A binder for this site on the putative pre-16S rRNA nuclease from Myxococcota has to cover exposed hydrophobic side chains while accommodating the charged and polar groups among them. Helices supply leucines, alanines and a valine, a strand and nearby loop add histidine, proline and phenylalanine, and several acidic residues lie alongside.

Target sequence: MRRLGIDHGERRVGLALSDETGTFAHPFETWDRKDPKQLVARIAELVEREEVGEIVVGLPLHLDGREGASARRARKLAEALRERTGRPVILWDERLSSLAAERALREGGVKAKDQKGLVDRVAAALLLSSYLDSRQEP

Starting design, a 69-residue minibinder: SNPEDRVVVIMLRILPARVAKRGARSIKSLEAMLEYIQKQREKVSNPELLAIIDEIIDGVKKEIERKKQ

Here is the predicted structure of the unmutated complex.
Amino acid sequence: MRRLGIDHGERRVGLALSDETGTFAHPFETWDRKDPKQLVARIAELVEREEVGEIVVGLPLHLDGREGASARRARKLAEALRERTGRPVILWDERLSSLAAERALREGGVKAKDQKGLVDRVAAALLLSSYLDSRQEP
Amino acid sequence: SNPEDRVVVIMLRILPARVAKRGARSIKSLEAMLEYIQKQREKVSNPELLAIIDEIIDGVKKEIERKKQ
Repeated sequence: MRRLGIDHGERRVGLALSDETGTFAHPFETWDRKDPKQLVARIAELVEREEVGEIVVGLPLHLDGREGASARRARKLAEALRERTGRPVILWDERLSSLAAERALREGGVKAKDQKGLVDRVAAALLLSSYLDSRQEP
Repeated sequence: SNPEDRVVVIMLRILPARVAKRGARSIKSLEAMLEYIQKQREKVSNPELLAIIDEIIDGVKKEIERKKQ
């Protein structure tokens, strides 16, 4: 089944899709964050159009494992998506994925001012990839 | 060069790096990945970045060949 990865940021939403077998993940799009209702509706439309079977929402914990406002927003989004789409929605730890995305962009020569929007999409792909790896058979 | 071209290359390097993890990808998934990378290559014009993408493509092709054995 195809899977959707969501990196739910304060101002932007990073999106990634898997291939139709759910084997590898790739960056998809970055959206400006609108009000929560519009965001949920737009994701539901994407889920239908792309025939997404499972949604993975990043849980942006602090490095010490504590939850902040971002983690609470991610949990609220996940609840709304479960209700709206009827699809399974998995909260997945993205601490390493977010750091890896920022590092990859910096080391690739993308200046901090140009990383806006790009890091969200890369983080979503790394998040989804990490989830897919956890589900693969040995 | 263009920041978007660099992001494409960064993202493409991330995909192959995960092939080295335990639980290597199937031939079918590697072929889907190769098709995706080739499509992204069409968006890049910088010759140095294209050379990097071509190295990534070659690596994926070699892995596909290895798994056929």

All structures and changes in binding described here are computed, not measured.

The binder's first helix lies against the target's helices, placing V7, I10, M11 and I14 on hydrophobic surface and pairing R18 and K21 with target D133. Its second helix gathers A32, M33 and Y36 around target F24. Each mutant is made from, and compared with, the working design, meaning the best sequence so far.

With R25->Q, predicted binding holds steady against the starting design. In the binder's loop, arginine rests on target T23, hydrogen-bonds to its backbone and forms a salt bridge with target D133. Glutamine keeps none of these contacts, which suggests that they contribute little overall. The substitution is not adopted.

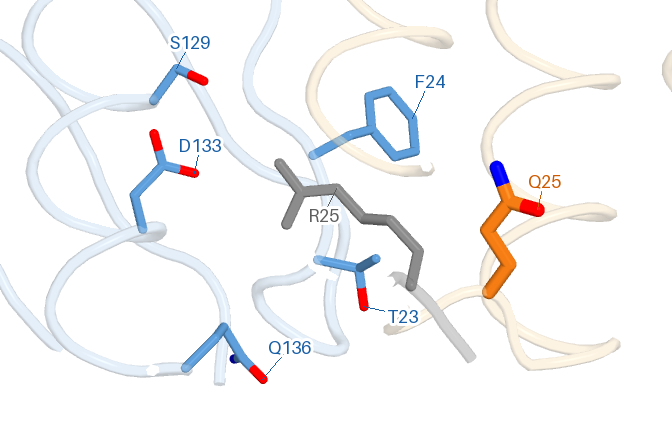
R25->Q, with the old side chain in gray, the new one in orange, and target residues including T23, F24 and D133 in blue. Here and below, any dashes link polar atoms that lie close in one sampled model; the discussion ignores those that don't recur across predictions.

Introducing P3->Y is predicted to lower binding. Proline, near the start of the first helix, sits against target D114. The tyrosine mutant cannot be placed reliably on the target, so contacts offer no explanation, and proline stays.

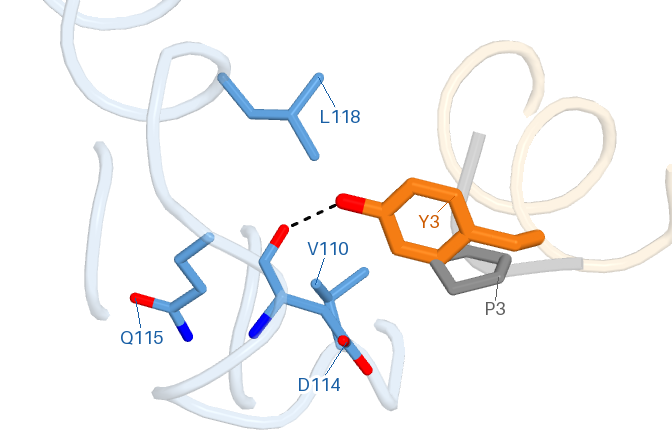
P3->Y beside target V110, D114, Q115 and L118.

Y36->F makes the binder bind worse in the model. This second-helix tyrosine lies against target F24 and H26, and removing just its hydroxyl leaves the binding arrangement uncertain. The polar tip may therefore matter, and tyrosine is retained.

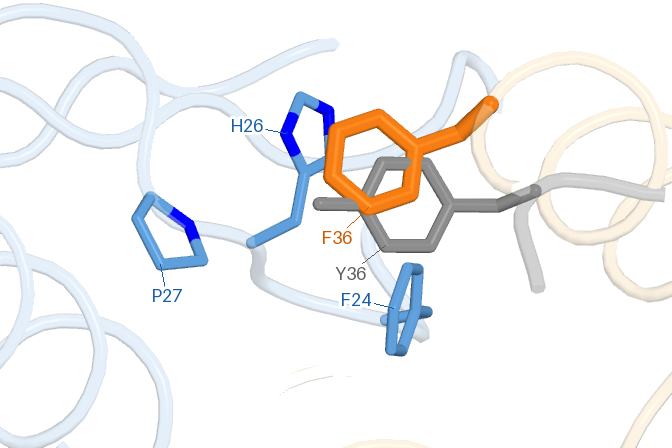
Y36->F beside target F24, H26 and P27.

S29->H improves predicted affinity. Serine in the second helix touches target T23, whereas histidine lies against target F24. A ring plausibly covers that phenylalanine better than a small hydroxyl side chain can, although a few contacts elsewhere drop away, including binder I14 with target L126. H29 enters the working design.

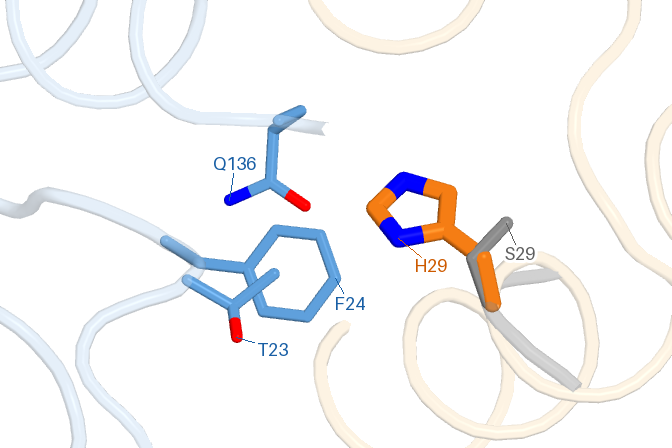
S29->H near target T23, F24 and Q136, with the old binder laid onto the new pose.

Swapped into the working design, M11->I severely impairs modelled binding. Methionine reaches from the first helix to target P27 and A125, while the isoleucine mutant has no dependable placement. A shorter, beta-branched side chain probably cannot fit between strand and helix as flexible methionine does. M11 stays.

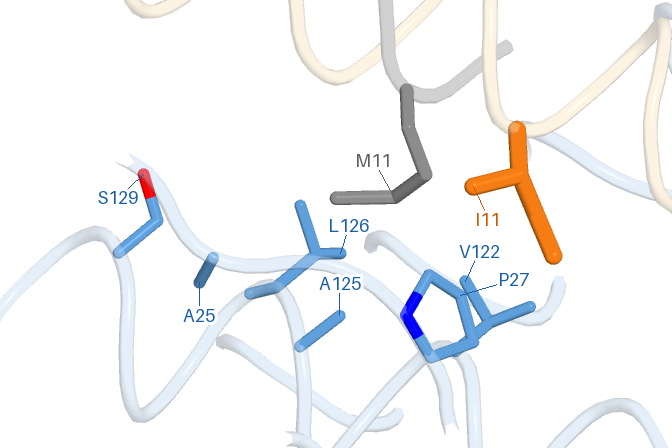
M11->I among target P27, V122, A125 and L126.

Once Y36->F is in the sequence, now alongside H29, affinity is expected to be lower. This time the complex can be read, and either ring contacts target F24. The contacts do not explain the loss, but the repeat again points to the hydroxyl, which is kept.

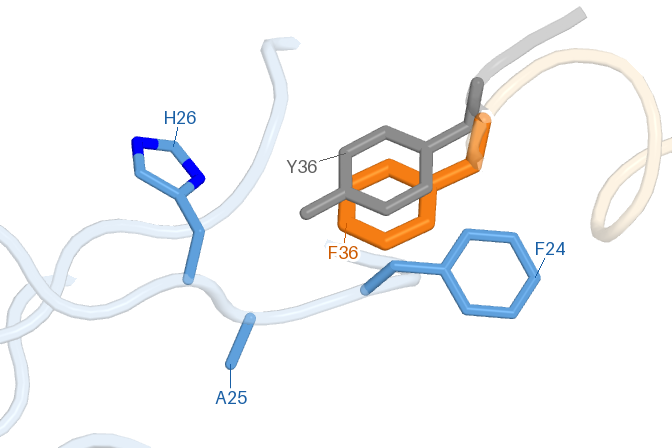
Y36->F beside target F24, A25 and H26.

With I10->L, predicted binding deteriorates sharply. Isoleucine in the first helix nestles against target A104, L105 and G108, and its isomer yields no trustworthy complex. Since size and hydrophobicity hardly change, this surface seems to select for the position of the branch. I10 remains.

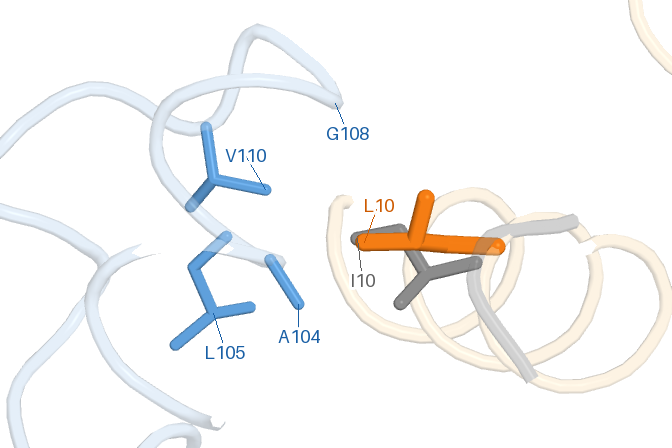
I10->L beside target A104, L105, G108 and V110.

Introducing E4->L leaves predicted binding essentially intact. The first-helix glutamate forms a salt bridge with target R121, while leucine only grazes target L118 and R121. Slight nonpolar contact may offset the lost charge pair, or the pair may be worth little. The working design keeps E4.

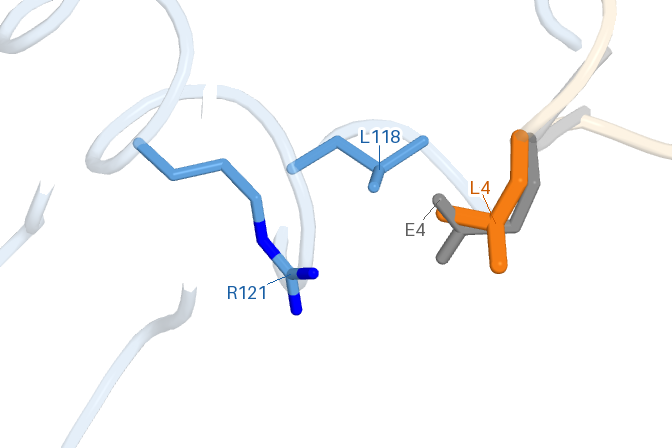
E4->L beside target L118 and R121.

N2->D makes the binder bind better in the model. Neither residue has a lasting contact with the target, though binder Y36 gains a hydrogen bond to target H26. Aspartate often stabilizes the amino end of a helix, so the benefit may be indirect. D2 is carried forward with H29.

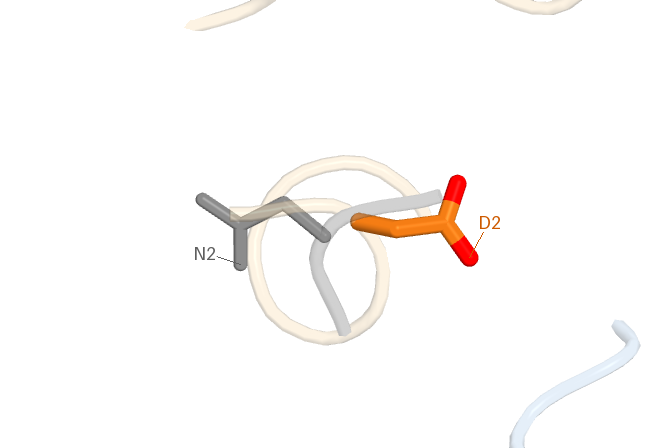
N2->D, with no target residue close enough to be drawn.

E4->D greatly weakens predicted affinity. Glutamate here only brushes target L118 and R121, and the shorter aspartate brushes R121 alone. Binder R6 also loses target G109, and binder R25 its hydrogen bond to the backbone of target E137. Given that leucine is tolerated, reach or helix-forming tendency may matter more than charge. E4 stays.

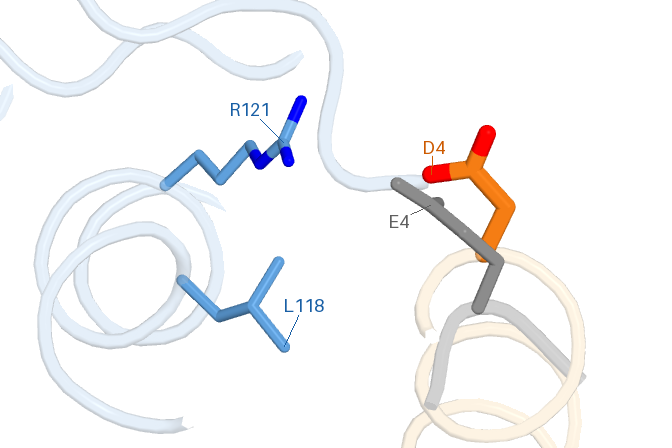
E4->D beside target L118 and R121.

Swapped into the working design, P3->L impairs computed binding. Leucine keeps proline's contact with target D114 and adds target V110, but binder R6 and V7 lose their contacts with target G109 and V122. Both larger replacements fare worse, so compact, rigid proline may help seat this end of the helix. It is retained.

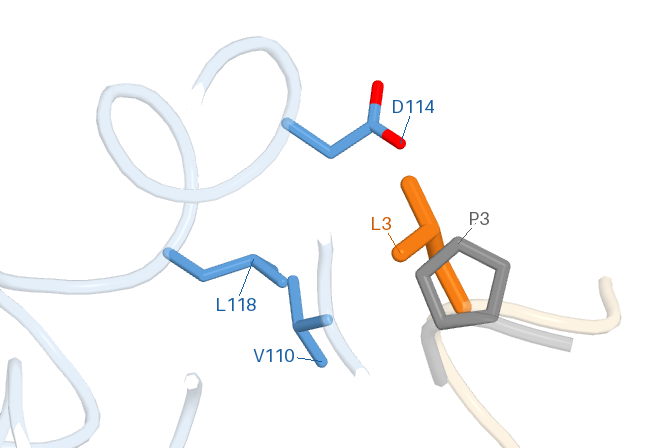
P3->L beside target V110, D114 and L118.

Once E4->A is in the sequence, expected affinity is lower. Alanine gives up glutamate's light touch on target L118 and R121. Because alanine favors helices, helix stability alone is an unlikely explanation, and a need for side-chain length fits all three replacements. Glutamate again stays.

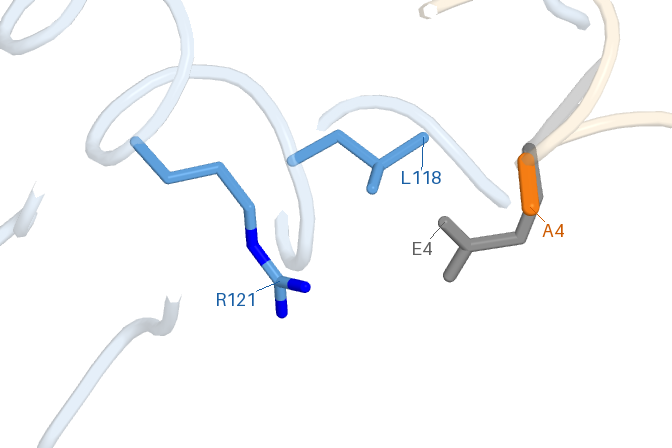
E4->A beside target L118 and R121.

With Y36->L, modelled binding deteriorates. Tyrosine now contacts target D19 and F24 and hydrogen-bonds to target H26 and the A25 backbone. Leucine touches target D19 and T23 and makes neither bond. Binder M11, L12 and Q40 pick up contact with target F24, apparently without making up for the ring and hydroxyl. Y36 remains.

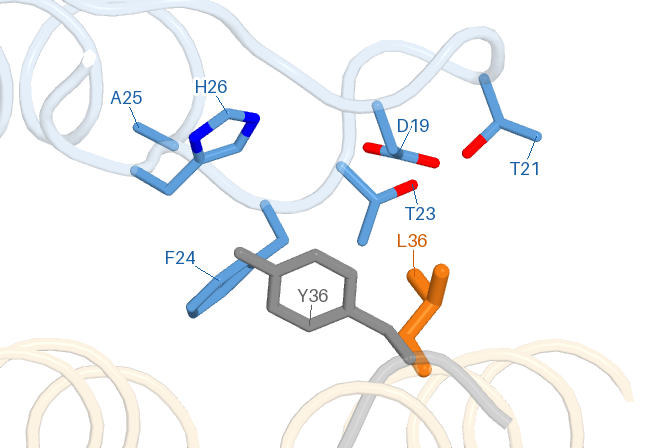
Y36->L among target D19, T23, F24, A25 and H26.

Introducing L15->E is predicted to raise binding. Leucine in the first helix leans on target F24, whereas glutamate lies against target A25 and hydrogen-bonds to its backbone and to target S129. Binder V19 now covers target T23 and F24, and binder R18 trades its hydrogen bond with target S129 for one to the T23 backbone. The carboxylate probably helps by satisfying polar groups on both strand and helix while the phenylalanine stays covered. E15 joins the working design.

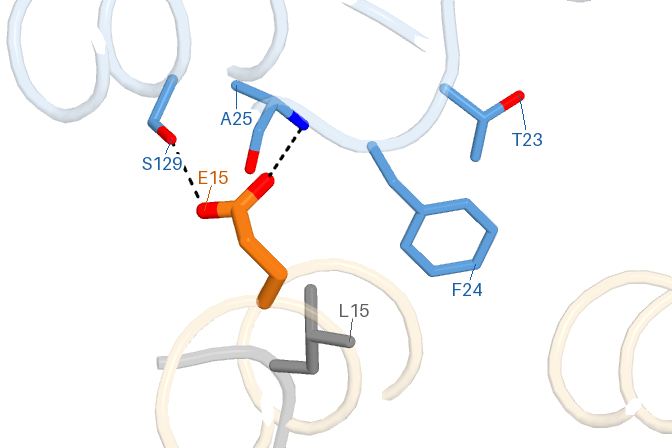
L15->E among target T23, F24, A25 and S129.

A24->N makes no appreciable difference to predicted binding. Neither side chain at this binder loop position holds a target contact. Binder R18 regains its hydrogen bond to target S129 without evident benefit, and alanine stays.

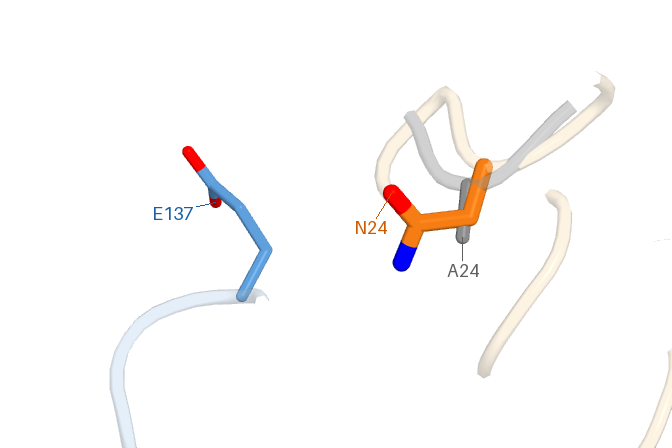
A24->N near target E137.

E35->K leaves computed affinity about as it is. Glutamate in the second helix has no stable partner on the target, while lysine forms a salt bridge with target E20. Meanwhile, binder Y36 goes from hydrogen bonding with target H26 to simply touching it. These changes may cancel, or the charge pair may gain little in water. The substitution is left out.

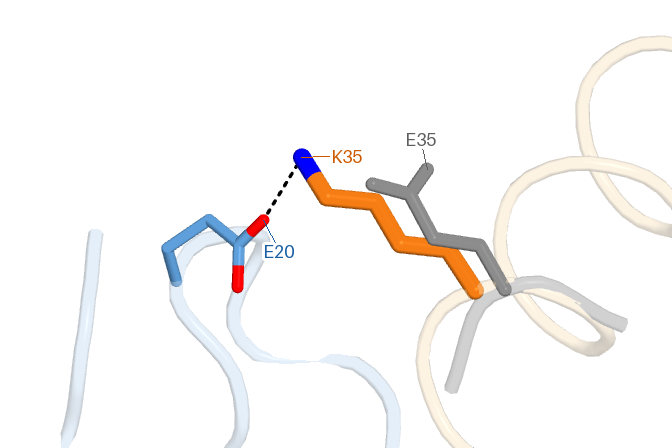
E35->K near target E20.

Swapped into the working design, Q40->I strongly impairs predicted binding. Glutamine in the second helix rests against target H26, and the mutant gives no reliable binding arrangement. A branched hydrocarbon may suit that polar neighbor poorly, though there are no new contacts to confirm it. Q40 is kept.

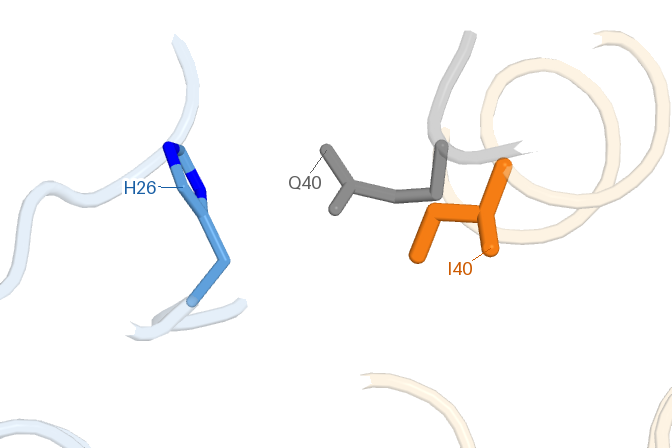
Q40->I beside target H26.

The best design overall carries N2->D/L15->E/S29->H. It is predicted to bind far better than the starting design, and its interface is modelled with confidence.

Final sequence: SDPEDRVVVIMLRIEPARVAKRGARSIKHLEAMLEYIQKQREKVSNPELLAIIDEIIDGVKKEIERKKQ

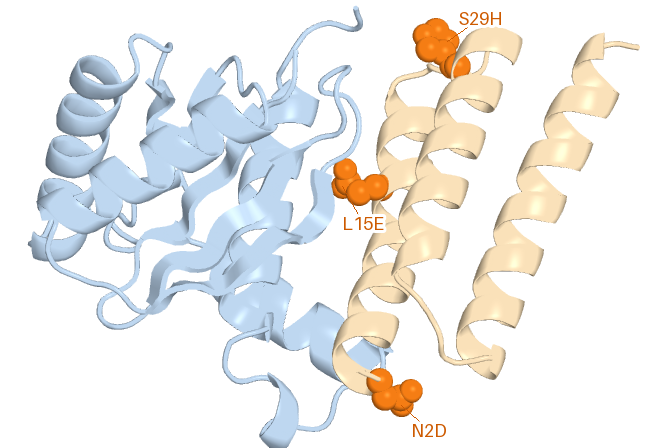
The whole final complex, with the target in pale blue, the binder in pale orange and the side chains that differ from the start as orange spheres.

The predictions favor a binder with closely fitted hydrophobic side chains along its first helix: V7 against target P27, L118 and V122, isoleucine at 10 against target A104, L105 and G108, and methionine at 11 between target P27 and A125. Around target F24, they favor nonpolar cover from binder V19, M33 and Y36 combined with hydrogen bonds, from glutamate at 15 to target A25 and S129 and from tyrosine at 36 to target H26. Glutamine at 40 suits that same histidine. Histidine at 29 and aspartate at 2 each help when introduced, although neither holds a steady target contact in the final complex.

Near the binder's amino end, the predictions prefer proline at 3 and a side chain as long as glutamate or leucine at 4. Binder R18 and R22 pair with target D133, and binder K39 with target E20, but these pairs are untested, and removing or adding salt bridges through R25->Q, E4->L or E35->K changes little. The substitutions to avoid are those that enlarge position 3, shorten position 4, alter branching at 10, 11 or 40, or remove the hydroxyl at 36, however conservative they look.